# Mutations in a nanobody designed against an Azospirillum protein

The target is a chalcone isomerase domain-containing protein from an unclassified Azospirillum, and the sequence used may be a single domain of it. The site spans strands, loops and helices and is rich in aromatic, aliphatic and proline residues.

Target sequence: MRWALGALLLVSALCSASPLPAAEPQSAALPSAAPPPLALAGCAARRFLLFPVYDLHLYLPQRPASEAVAFDPGTPKAMELTVTYPGNIPGRMPGSWRTRFEERRLPPALIADLDRLYQNLKGGDVLAIEYRPGRGSVVRLNTVTQTVNPGPALIEALLDIWMGPRALNPEIRAQLLSGHC

Starting nanobody: DVQLVESGGGSVQAGGSLRLSCAASGKTSSIKVMGWFRQAPGKEREGVAAGITDTGATYYADSVKGRFTVSLDNAENTVYLQMNSLKPEDTALYYCAAVDFEGALFTLSPKDAYWGQGTQVTVSS

Predicted starting complex, target first:
Amino acid sequence: MRWALGALLLVSALCSASPLPAAEPQSAALPSAAPPPLALAGCAARRFLLFPVYDLHLYLPQRPASEAVAFDPGTPKAMELTVTYPGNIPGRMPGSWRTRFEERRLPPALIADLDRLYQNLKGGDVLAIEYRPGRGSVVRLNTVTQTVNPGPALIEALLDIWMGPRALNPEIRAQLLSGHC
Amino acid sequence: DVQLVESGGGSVQAGGSLRLSCAASGKTSSIKVMGWFRQAPGKEREGVAAGITDTGATYYADSVKGRFTVSLDNAENTVYLQMNSLKPEDTALYYCAAVDFEGALFTLSPKDAYWGQGTQVTVSS
């Protein structure tokens, strides 16, 4: 429900939720040229007990993925999750994901929105988060987009989940860093 | 809680067939996936076949594709494994597994599944 109305709330969140920039903006000025393209730099597939769960694509300016490049706040980046489980995703967002979001100091309202988005996921859905320095983040579910402005904190929390030294699934981390797509 | 009981194991000559059954009891309405796993002596447990209860989608290990068929009877809370063209390398202890989801799909681990005690399949050459 919230996601379907995301475009309308986008303006309100950007204007009235200025406490979102807990982290300092690092961009001095936006370039006048088009932003650099992102390349598919890392790929992973999560299966559990033979059945598919999700595919994960990491986009960076260059191949292959590296942890140092991915976590650099000056690097534009995107992460795309495709739900490959064929049914509806029951329940709430994992508590371990919530913990990573809280550690990065995401606003509680944004965390609640992400939980609602999770509760509406189903097979075939594509969830993408793109961050560009100085421009904030864009969250997309299928064709519906919403701009959020927590600086890099959202994409950094996602990297903490799947790629960082405390990644929740070491096999997914290894796949992302392997460079095989 | 869910409890799983396998049956139908036994000994057969290569080329033969067996049909395994696994009956689930307890809180079975929450089960979303049922499947079969096997462990041969000195080897790690491996997936054989799985079925999604809601959609009927099925998944197979490459080593058994075309020989084994998993099927689900949701009314009886039972999963079956029809094993045809059996080979000596199919010899293993076969386990039934069931998974329910309570918002943990993306973070599931093997300890979150329910497991049966296993049924032995032995294929002689």
């Amino acid at each position: 429900m919230r996601w379907a109305l995301g475009a309308l709330l986008l303006v309100s969140a950007l204007c009235s939720a200025s406490p979102l920039p807990a982290a300092e903006p690092q961009s001095a000025a936006l370039p006048s040229a088009a932003p650099p393209p992102l390349a598919l730099a890392g790929c992973a597939a999560r299966r559990f007990l033979l059945f598919p769960v999700y595919d994960l694509h990491l986009y960076l300016p260059q191949r292959p993925a590296s942890e140092a490049v991915a976590f650099d706040p000056g690097t534009p980046k995107a992460m795309e999750l495709t739900v490959t489980y064929p049914g509806n995703i029951p329940g709430r967002m994992p508590g371990s994901w919530r913990t990573r979001f809280e550690e990065r100091r995401l606003p509680p309202a944004l965390i609640a929105d992400l939980d609602r988005l999770y509760q509406n996921l189903k097979g075939g859905d594509v969830l993408a988060i793109e961050y560009r320095p100085g421009r904030g983040s864009v969250v997309r579910l299928n064709t519906v987009t919403q701009t959020v402005n927590p600086g890099p904190a959202l994409i950094e929390a996602l990297l903490d989940i799947w790629m960082g030294p405390r990644a929740l699934n070491p096999e997914i981390r290894a796949q992302l860093l392997s460079g095989h797509c | 809680d869910v409890q799983l009981v396998e049956s139908g194991g036994g000994s057969v000559q290569a080329g033969g067939s067996l049909r395994l059954s696994c009956a689930a009891s307890g809180k079975t309405s929450s089960i979303k996936v049922m499947g079969w796993f096997r462990q041969a002596p000195g080897k790690e447990r491996e997936g054989v076949a799985a079925g999604i209860t809601d959609t009927g989608a099925t998944y197979y290990a490459d080593s058994v594709k075309g020989r084994f068929t998993v099927s689900l009877d949701n009314a009886e809370n039972t999963v079956y494994l029809q094993m045809n063209s059996l080979k000596p390398e199919d010899t293993a202890l076969y386990y039934c597994a069931a998974v329910d989801f309570e918002g943990a799909l993306f973070t599931l681990s093997p300890k979150d599944a329910y497991w049966g005690q296993g049924t032995q399949v032995t294929v002689s050459s």

All structures and outcomes here are computed, and none is measured. Numbering is sequential along each chain. Each variant mutates the binder and is compared with the template, the best design up to that point.

## 1. T107D and P110E

These CDR3 mutations leave predicted binding about level. Asp107 keeps the threonine's contact with target Pro94 and adds a hydrogen bond to target Ser96, while Glu110 largely loses the proline's contact with target Phe48. Gain and loss may cancel, and the template stays.

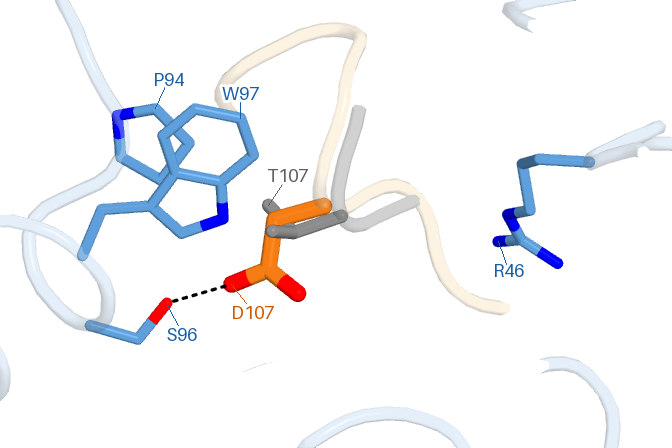
T107D near target Pro94 and Ser96, with the old side chain gray, the new one orange and target residues blue. Throughout, dashed lines are the polar contacts of just the one model drawn; the text goes by what most predictions agree on, which may be fewer bonds.

## 2. Y59R and T107Y

With Y59R and T107Y, computed binding goes down sharply. In CDR2, Tyr59 lies against target Leu50, Phe51 and Pro52, whereas arginine misses the proline. Tyr107 additionally reaches target Leu168. Either charge on a nonpolar patch or bulk at 107 could be responsible.

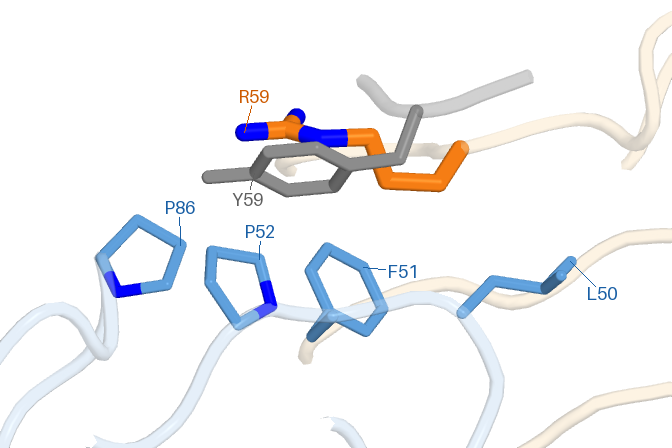
Y59R beside target Leu50, Phe51 and Pro52.

## 3. K32F and P110E

This pair makes little predicted difference and is not retained. In CDR1, Lys32 only grazes target Tyr85, while phenylalanine meets target Phe51, Tyr85 and Pro90. Glu110 again loosens the contact with target Phe48, possibly offsetting that packing.

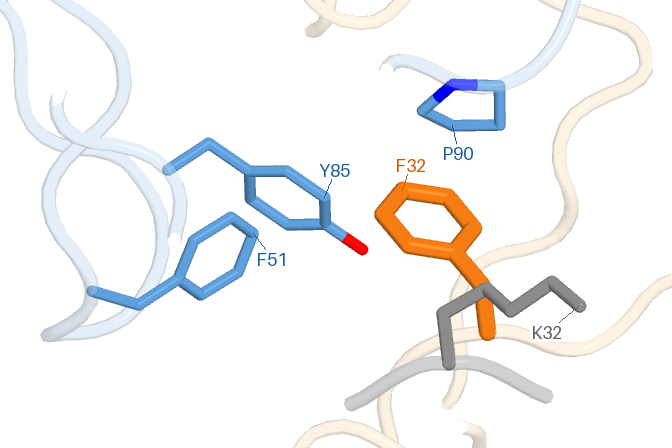
K32F with target Phe51, Tyr85 and Pro90.

## 4. I52Y and L105W

The variant carrying I52Y and L105W comes out behind in the prediction. Tyr52 in CDR2 keeps the isoleucine's partners, and Trp105 in CDR3 trades target Val53 for Pro90. The contacts offer no clear explanation, though the larger rings may fit less comfortably.

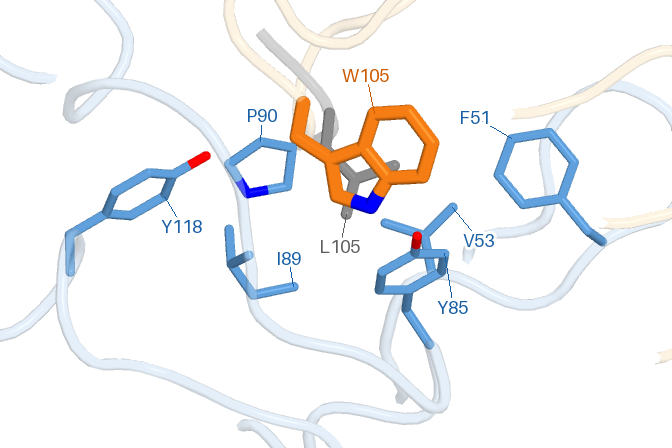
L105W among target Val53, Tyr85, Ile89 and Pro90.

## 5. A104G and A113V

The predicted effect of these CDR3 mutations is positive, and both enter the template. Ala113 only brushed target Leu49, whereas valine rests on target Phe48, plausibly covering more nonpolar surface. Position 104 has no stable contact before or after, so any contribution from glycine probably comes through loop shape.

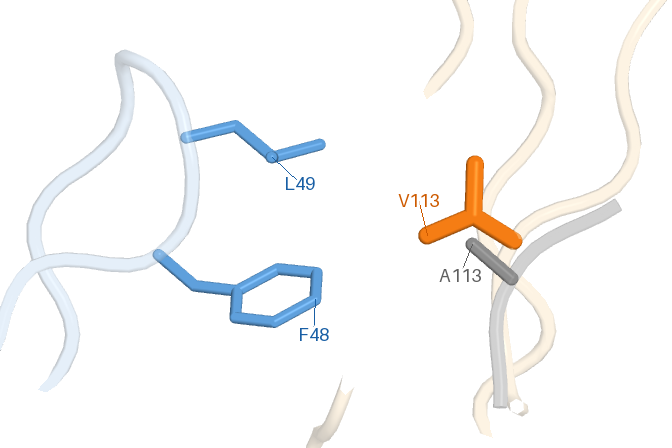
A113V beside target Phe48 and Leu49.

## 6. A50Y and L108D

Together, A50Y and L108D fall far behind in the prediction. Binder Leu108 contacted target Phe48 and Phe51, with a backbone hydrogen bond to target Arg46. Aspartate, likely a poor match for those rings, gives all of this up and lies against target Leu168 and Asn169. Tyr50 in CDR2 adds contact with target Phe51, but its bulk could also disturb the fit.

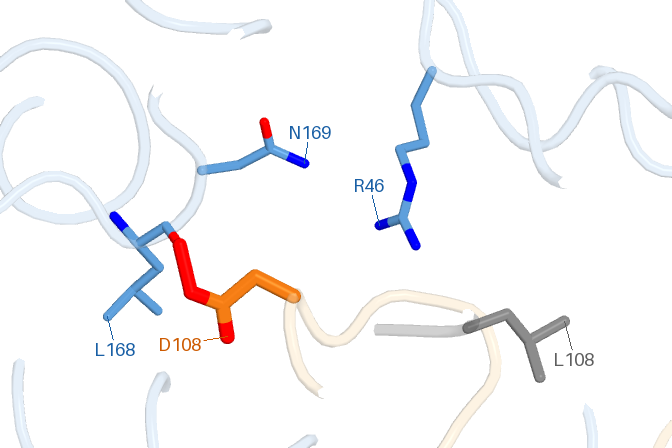
L108D with target Arg46, Leu168 and Asn169, the old binder superimposed on the new pose.

## 7. V99T and F106W

These CDR3 mutations have a strongly negative predicted effect. Binder Phe106 occupies a hydrophobic pocket lined by target Val53, Tyr54, Leu81, Ile89, Trp97 and Tyr118. Tryptophan reaches target Val83 and Leu121 but loses Val53 and the backbone hydrogen bond to Arg46, and it may be too large. The more polar Thr99 shifts from target Phe48 to Leu49.

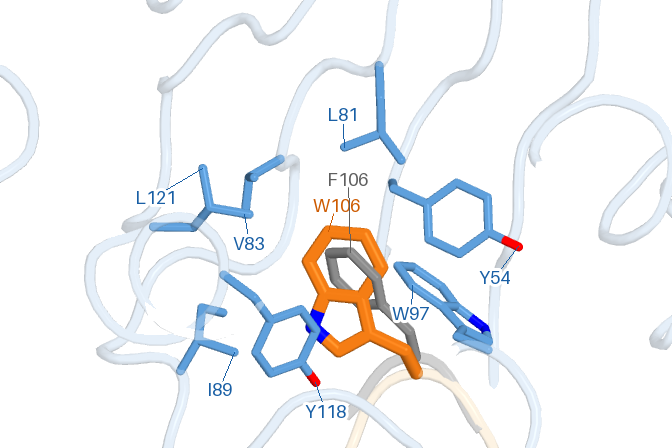
F106W among target Tyr54, Val83, Trp97 and Tyr118.

## 8. D54G and Y59F

Computed binding holds steady with D54G and Y59F, so the template is unchanged. Phe59 keeps the tyrosine's partners and adds target Pro86, suggesting that the hydroxyl is dispensable. Asp54 in CDR2 had only marginal contacts for glycine to lose.

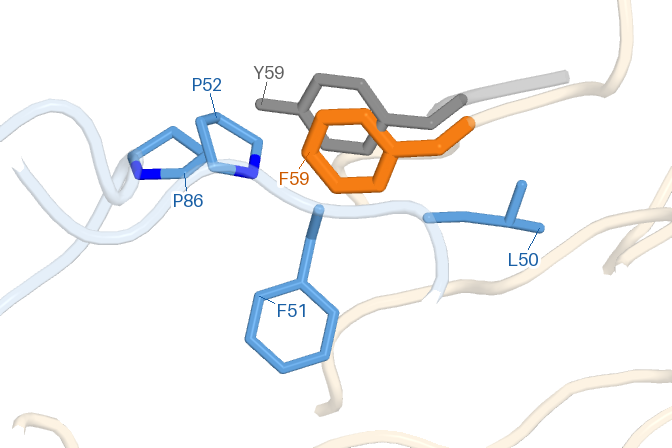
Y59F with target Leu50, Phe51, Pro52 and Pro86.

## 9. D54L and F106P

D54L with F106P sends computed binding far down. Pro106 keeps target Trp97 and Tyr118 and gains Pro94, but loses Val53, Tyr54, Leu81 and Ile89. Leu54 makes no lasting contact, so an underfilled pocket or a constrained CDR3 backbone is the likelier cause.

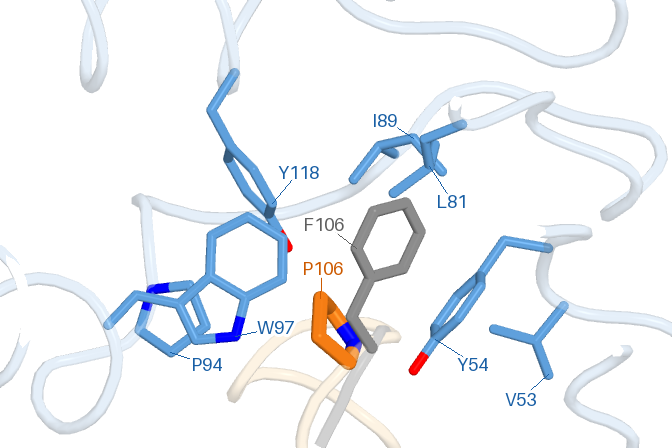
F106P with target Tyr54, Pro94, Trp97 and Tyr118.

## 10. I52A and Y59K

The prediction puts this CDR2 pair far behind. Shortening Ile52 to alanine removes its packing against target Tyr85 and Pro86. Lys59 keeps the tyrosine's neighbours but offers them a charged, flexible chain in place of a ring. Both changes may contribute.

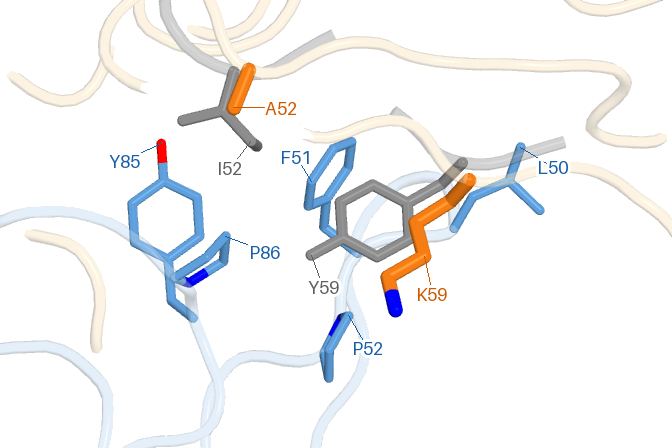
Y59K and I52A near target Phe51, Pro52, Tyr85 and Pro86.

## 11. K32F and S109T

Computed binding goes up with K32F and S109T, and both are carried forward. Phe32 settles on target Pro90, a favorable kind of ring pairing, and binder Asp54 gains a hydrogen bond to the backbone of target Asn88. Thr109 in CDR3, like serine, only skims target Phe48. The contacts point toward Phe32, but it brought no gain alongside P110E, so the credit is uncertain.

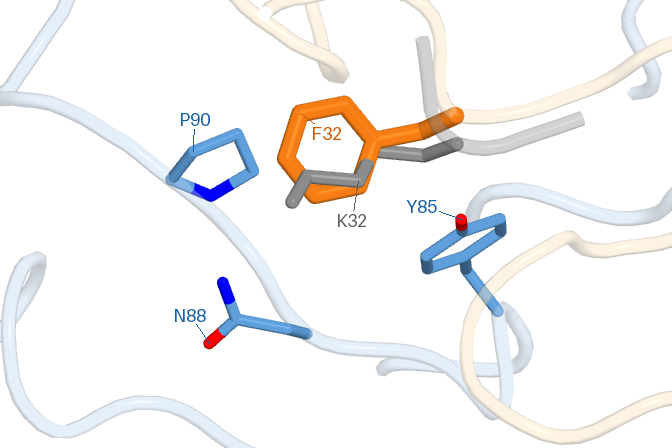
K32F near target Tyr85, Asn88 and Pro90.

## 12. F101G and F106S

For F101G with F106S, the predicted effect is large and negative. Gly101 gives up the CDR3 ring that lay against target Phe51, Tyr85 and Pro90. Small, polar Ser106 retains only target Tyr54 and Trp97. Lost hydrophobic burial probably explains the drop.

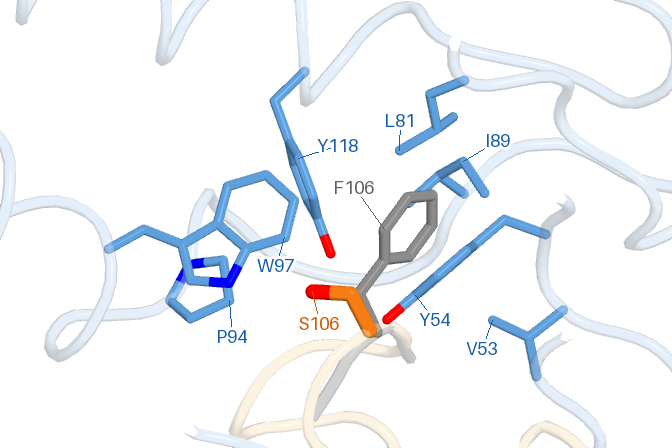
F106S among target Tyr54, Leu81, Trp97 and Tyr118.

## 13. L105S and T107A

This combination comes out behind in the prediction. Leu105 lay against target Val53, Tyr85 and Ile89, whereas serine sits loosely near target Arg92 to Gly95. Ala107 still meets target Pro94, which makes the missing leucine the more plausible cause.

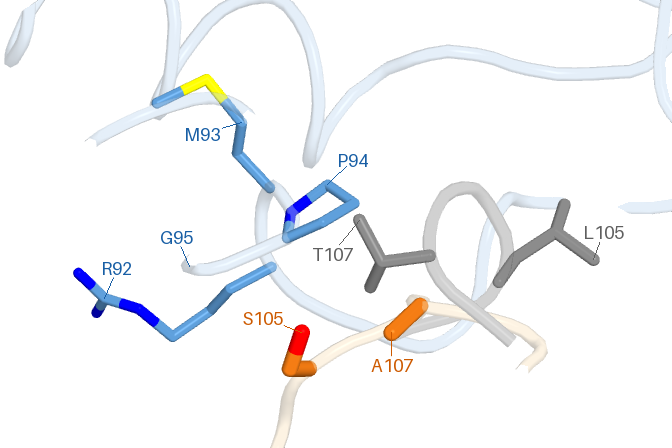
L105S and T107A near target Arg92 to Gly95, with the old binder overlaid on the new pose.

## 14. F32M and F101G

Computed binding goes down with F32M and F101G. Met32 touches target Tyr85 and Pro90 but apparently cannot make up for the ring lost at 101. The drop is smaller than in variant 12, which suggests that F106S carried a cost of its own there.

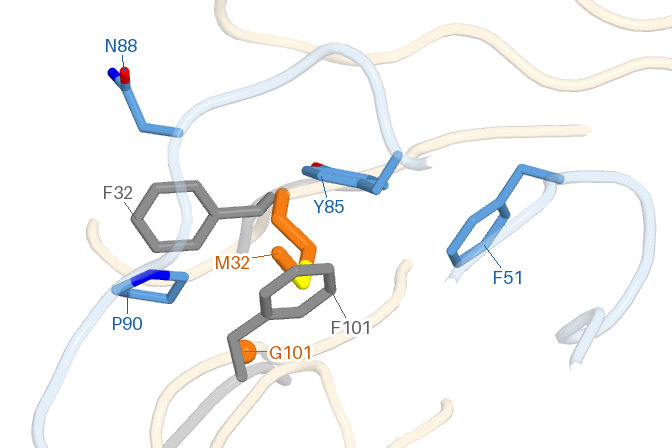
F32M and F101G with target Phe51, Tyr85 and Pro90.

## 15. I52T and F106M

The predicted effect of this pair is roughly neutral, and the template stands. Thr52 keeps target Tyr85 but loses Phe51. Met106 holds target Tyr54, Trp97 and Tyr118 while losing Leu81, Ile89 and the hydrogen bond to Arg46. Flexible, nonpolar methionine may adapt to the pocket, and a new hydrogen bond from binder Asp54 to target Tyr85 may compensate.

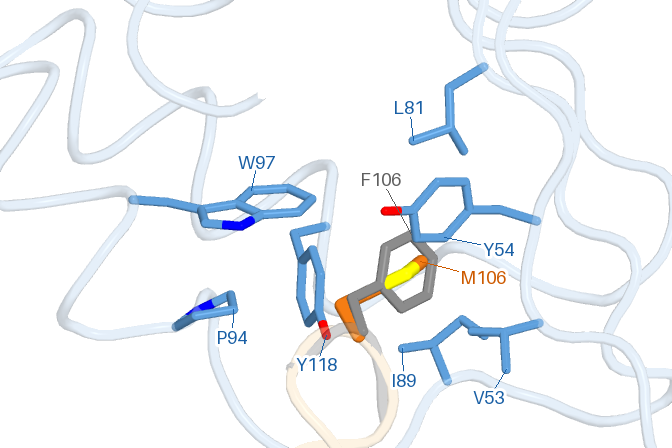
F106M among target Tyr54, Leu81, Trp97 and Tyr118.

## 16. D54S and T107D

D54S with T107D comes out ahead in the prediction and becomes the template. Asp107 again hydrogen-bonds to target Ser96, while binder Phe106 gains target Pro94 and Leu121, and the backbone of binder Leu105 bonds to target Tyr118. Ser54 gives up the bond to target Asn88. CDR3 appears better seated, although neither mutation is tested alone.

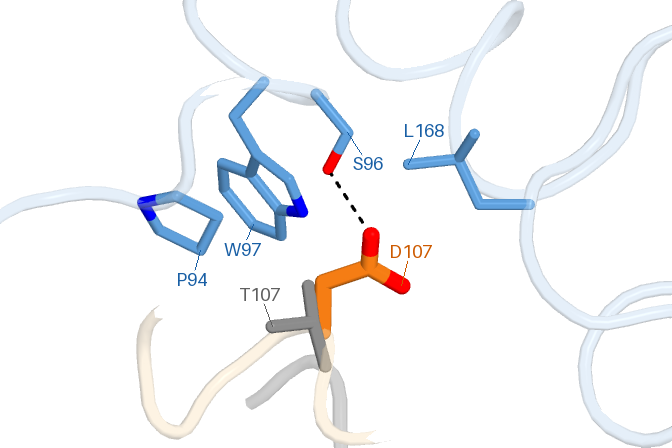
T107D beside target Pro94, Ser96 and Trp97.

## 17. Y59M and F106L

The predicted effect of Y59M and F106L is negative. Met59 loses target Pro52 and Pro86. Leu106 keeps the pocket's aromatic residues but loses target Val53, Leu81, Pro94 and Leu121. Both replacements are nonpolar, so shape seems to matter as well as hydrophobicity.

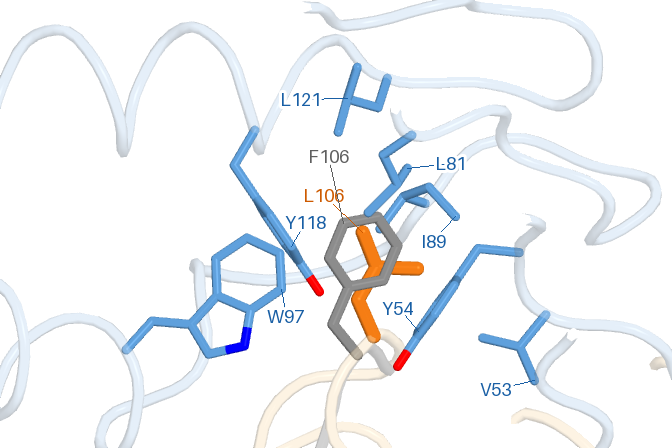
F106L with target Tyr54, Trp97, Tyr118 and Leu121.

## 18. Y59T and G103H

Computed binding falls steeply with Y59T and G103H. Thr59 no longer reaches target Pro52 or Pro86, and His103 in CDR3 only grazes target Pro94. The missing ring is a likely cause, though replacing glycine could also strain the loop.

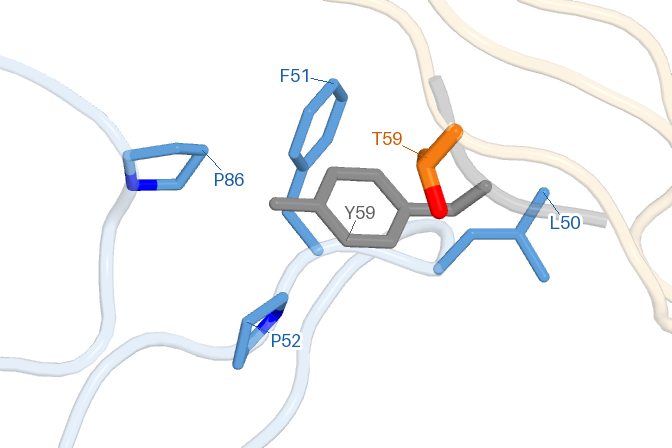
Y59T beside target Leu50, Phe51, Pro52 and Pro86.

## The final design and what the target favors

Variant 16 is the best design, with predicted binding far above that of the starting nanobody. It carries K32F, D54S, A104G, T107D, S109T and A113V.

Final sequence: DVQLVESGGGSVQAGGSLRLSCAASGKTSSIFVMGWFRQAPGKEREGVAAGITSTGATYYADSVKGRFTVSLDNAENTVYLQMNSLKPEDTALYYCAAVDFEGGLFDLTPKDVYWGQGTQVTVSS

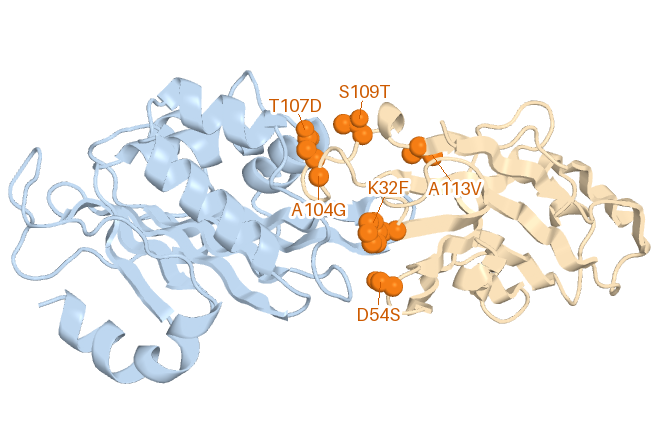
The final complex, with the target pale blue, the binder pale orange and side chains that differ from the start as orange spheres.

The predictions favor a largely hydrophobic interface led by CDR3. Phenylalanine at binder position 106 suits the pocket around target Tyr54, Trp97 and Tyr118, with methionine tolerated in one pairing. Binder Phe101, Leu105 and Ile52 cover the surface around target Tyr85, and an uncharged aromatic ring at 59 suits target Leu50 to Pro52. Aliphatic binder residues Val99, Leu108 and Val113 surround target Phe48. At the edges, the favored design places Phe32 on target Pro90 and a hydrogen-bond acceptor, Asp107, by target Ser96.

The predictions disfavor variants with charge at 59 or 108, no ring at 59 or 101, alanine at 52, serine at 105, or tryptophan, proline, serine or leucine at 106. Variants with large rings at 50, 52, 105 or 107 also fall behind. Because every mutation is tested with a partner, these preferences remain inferences.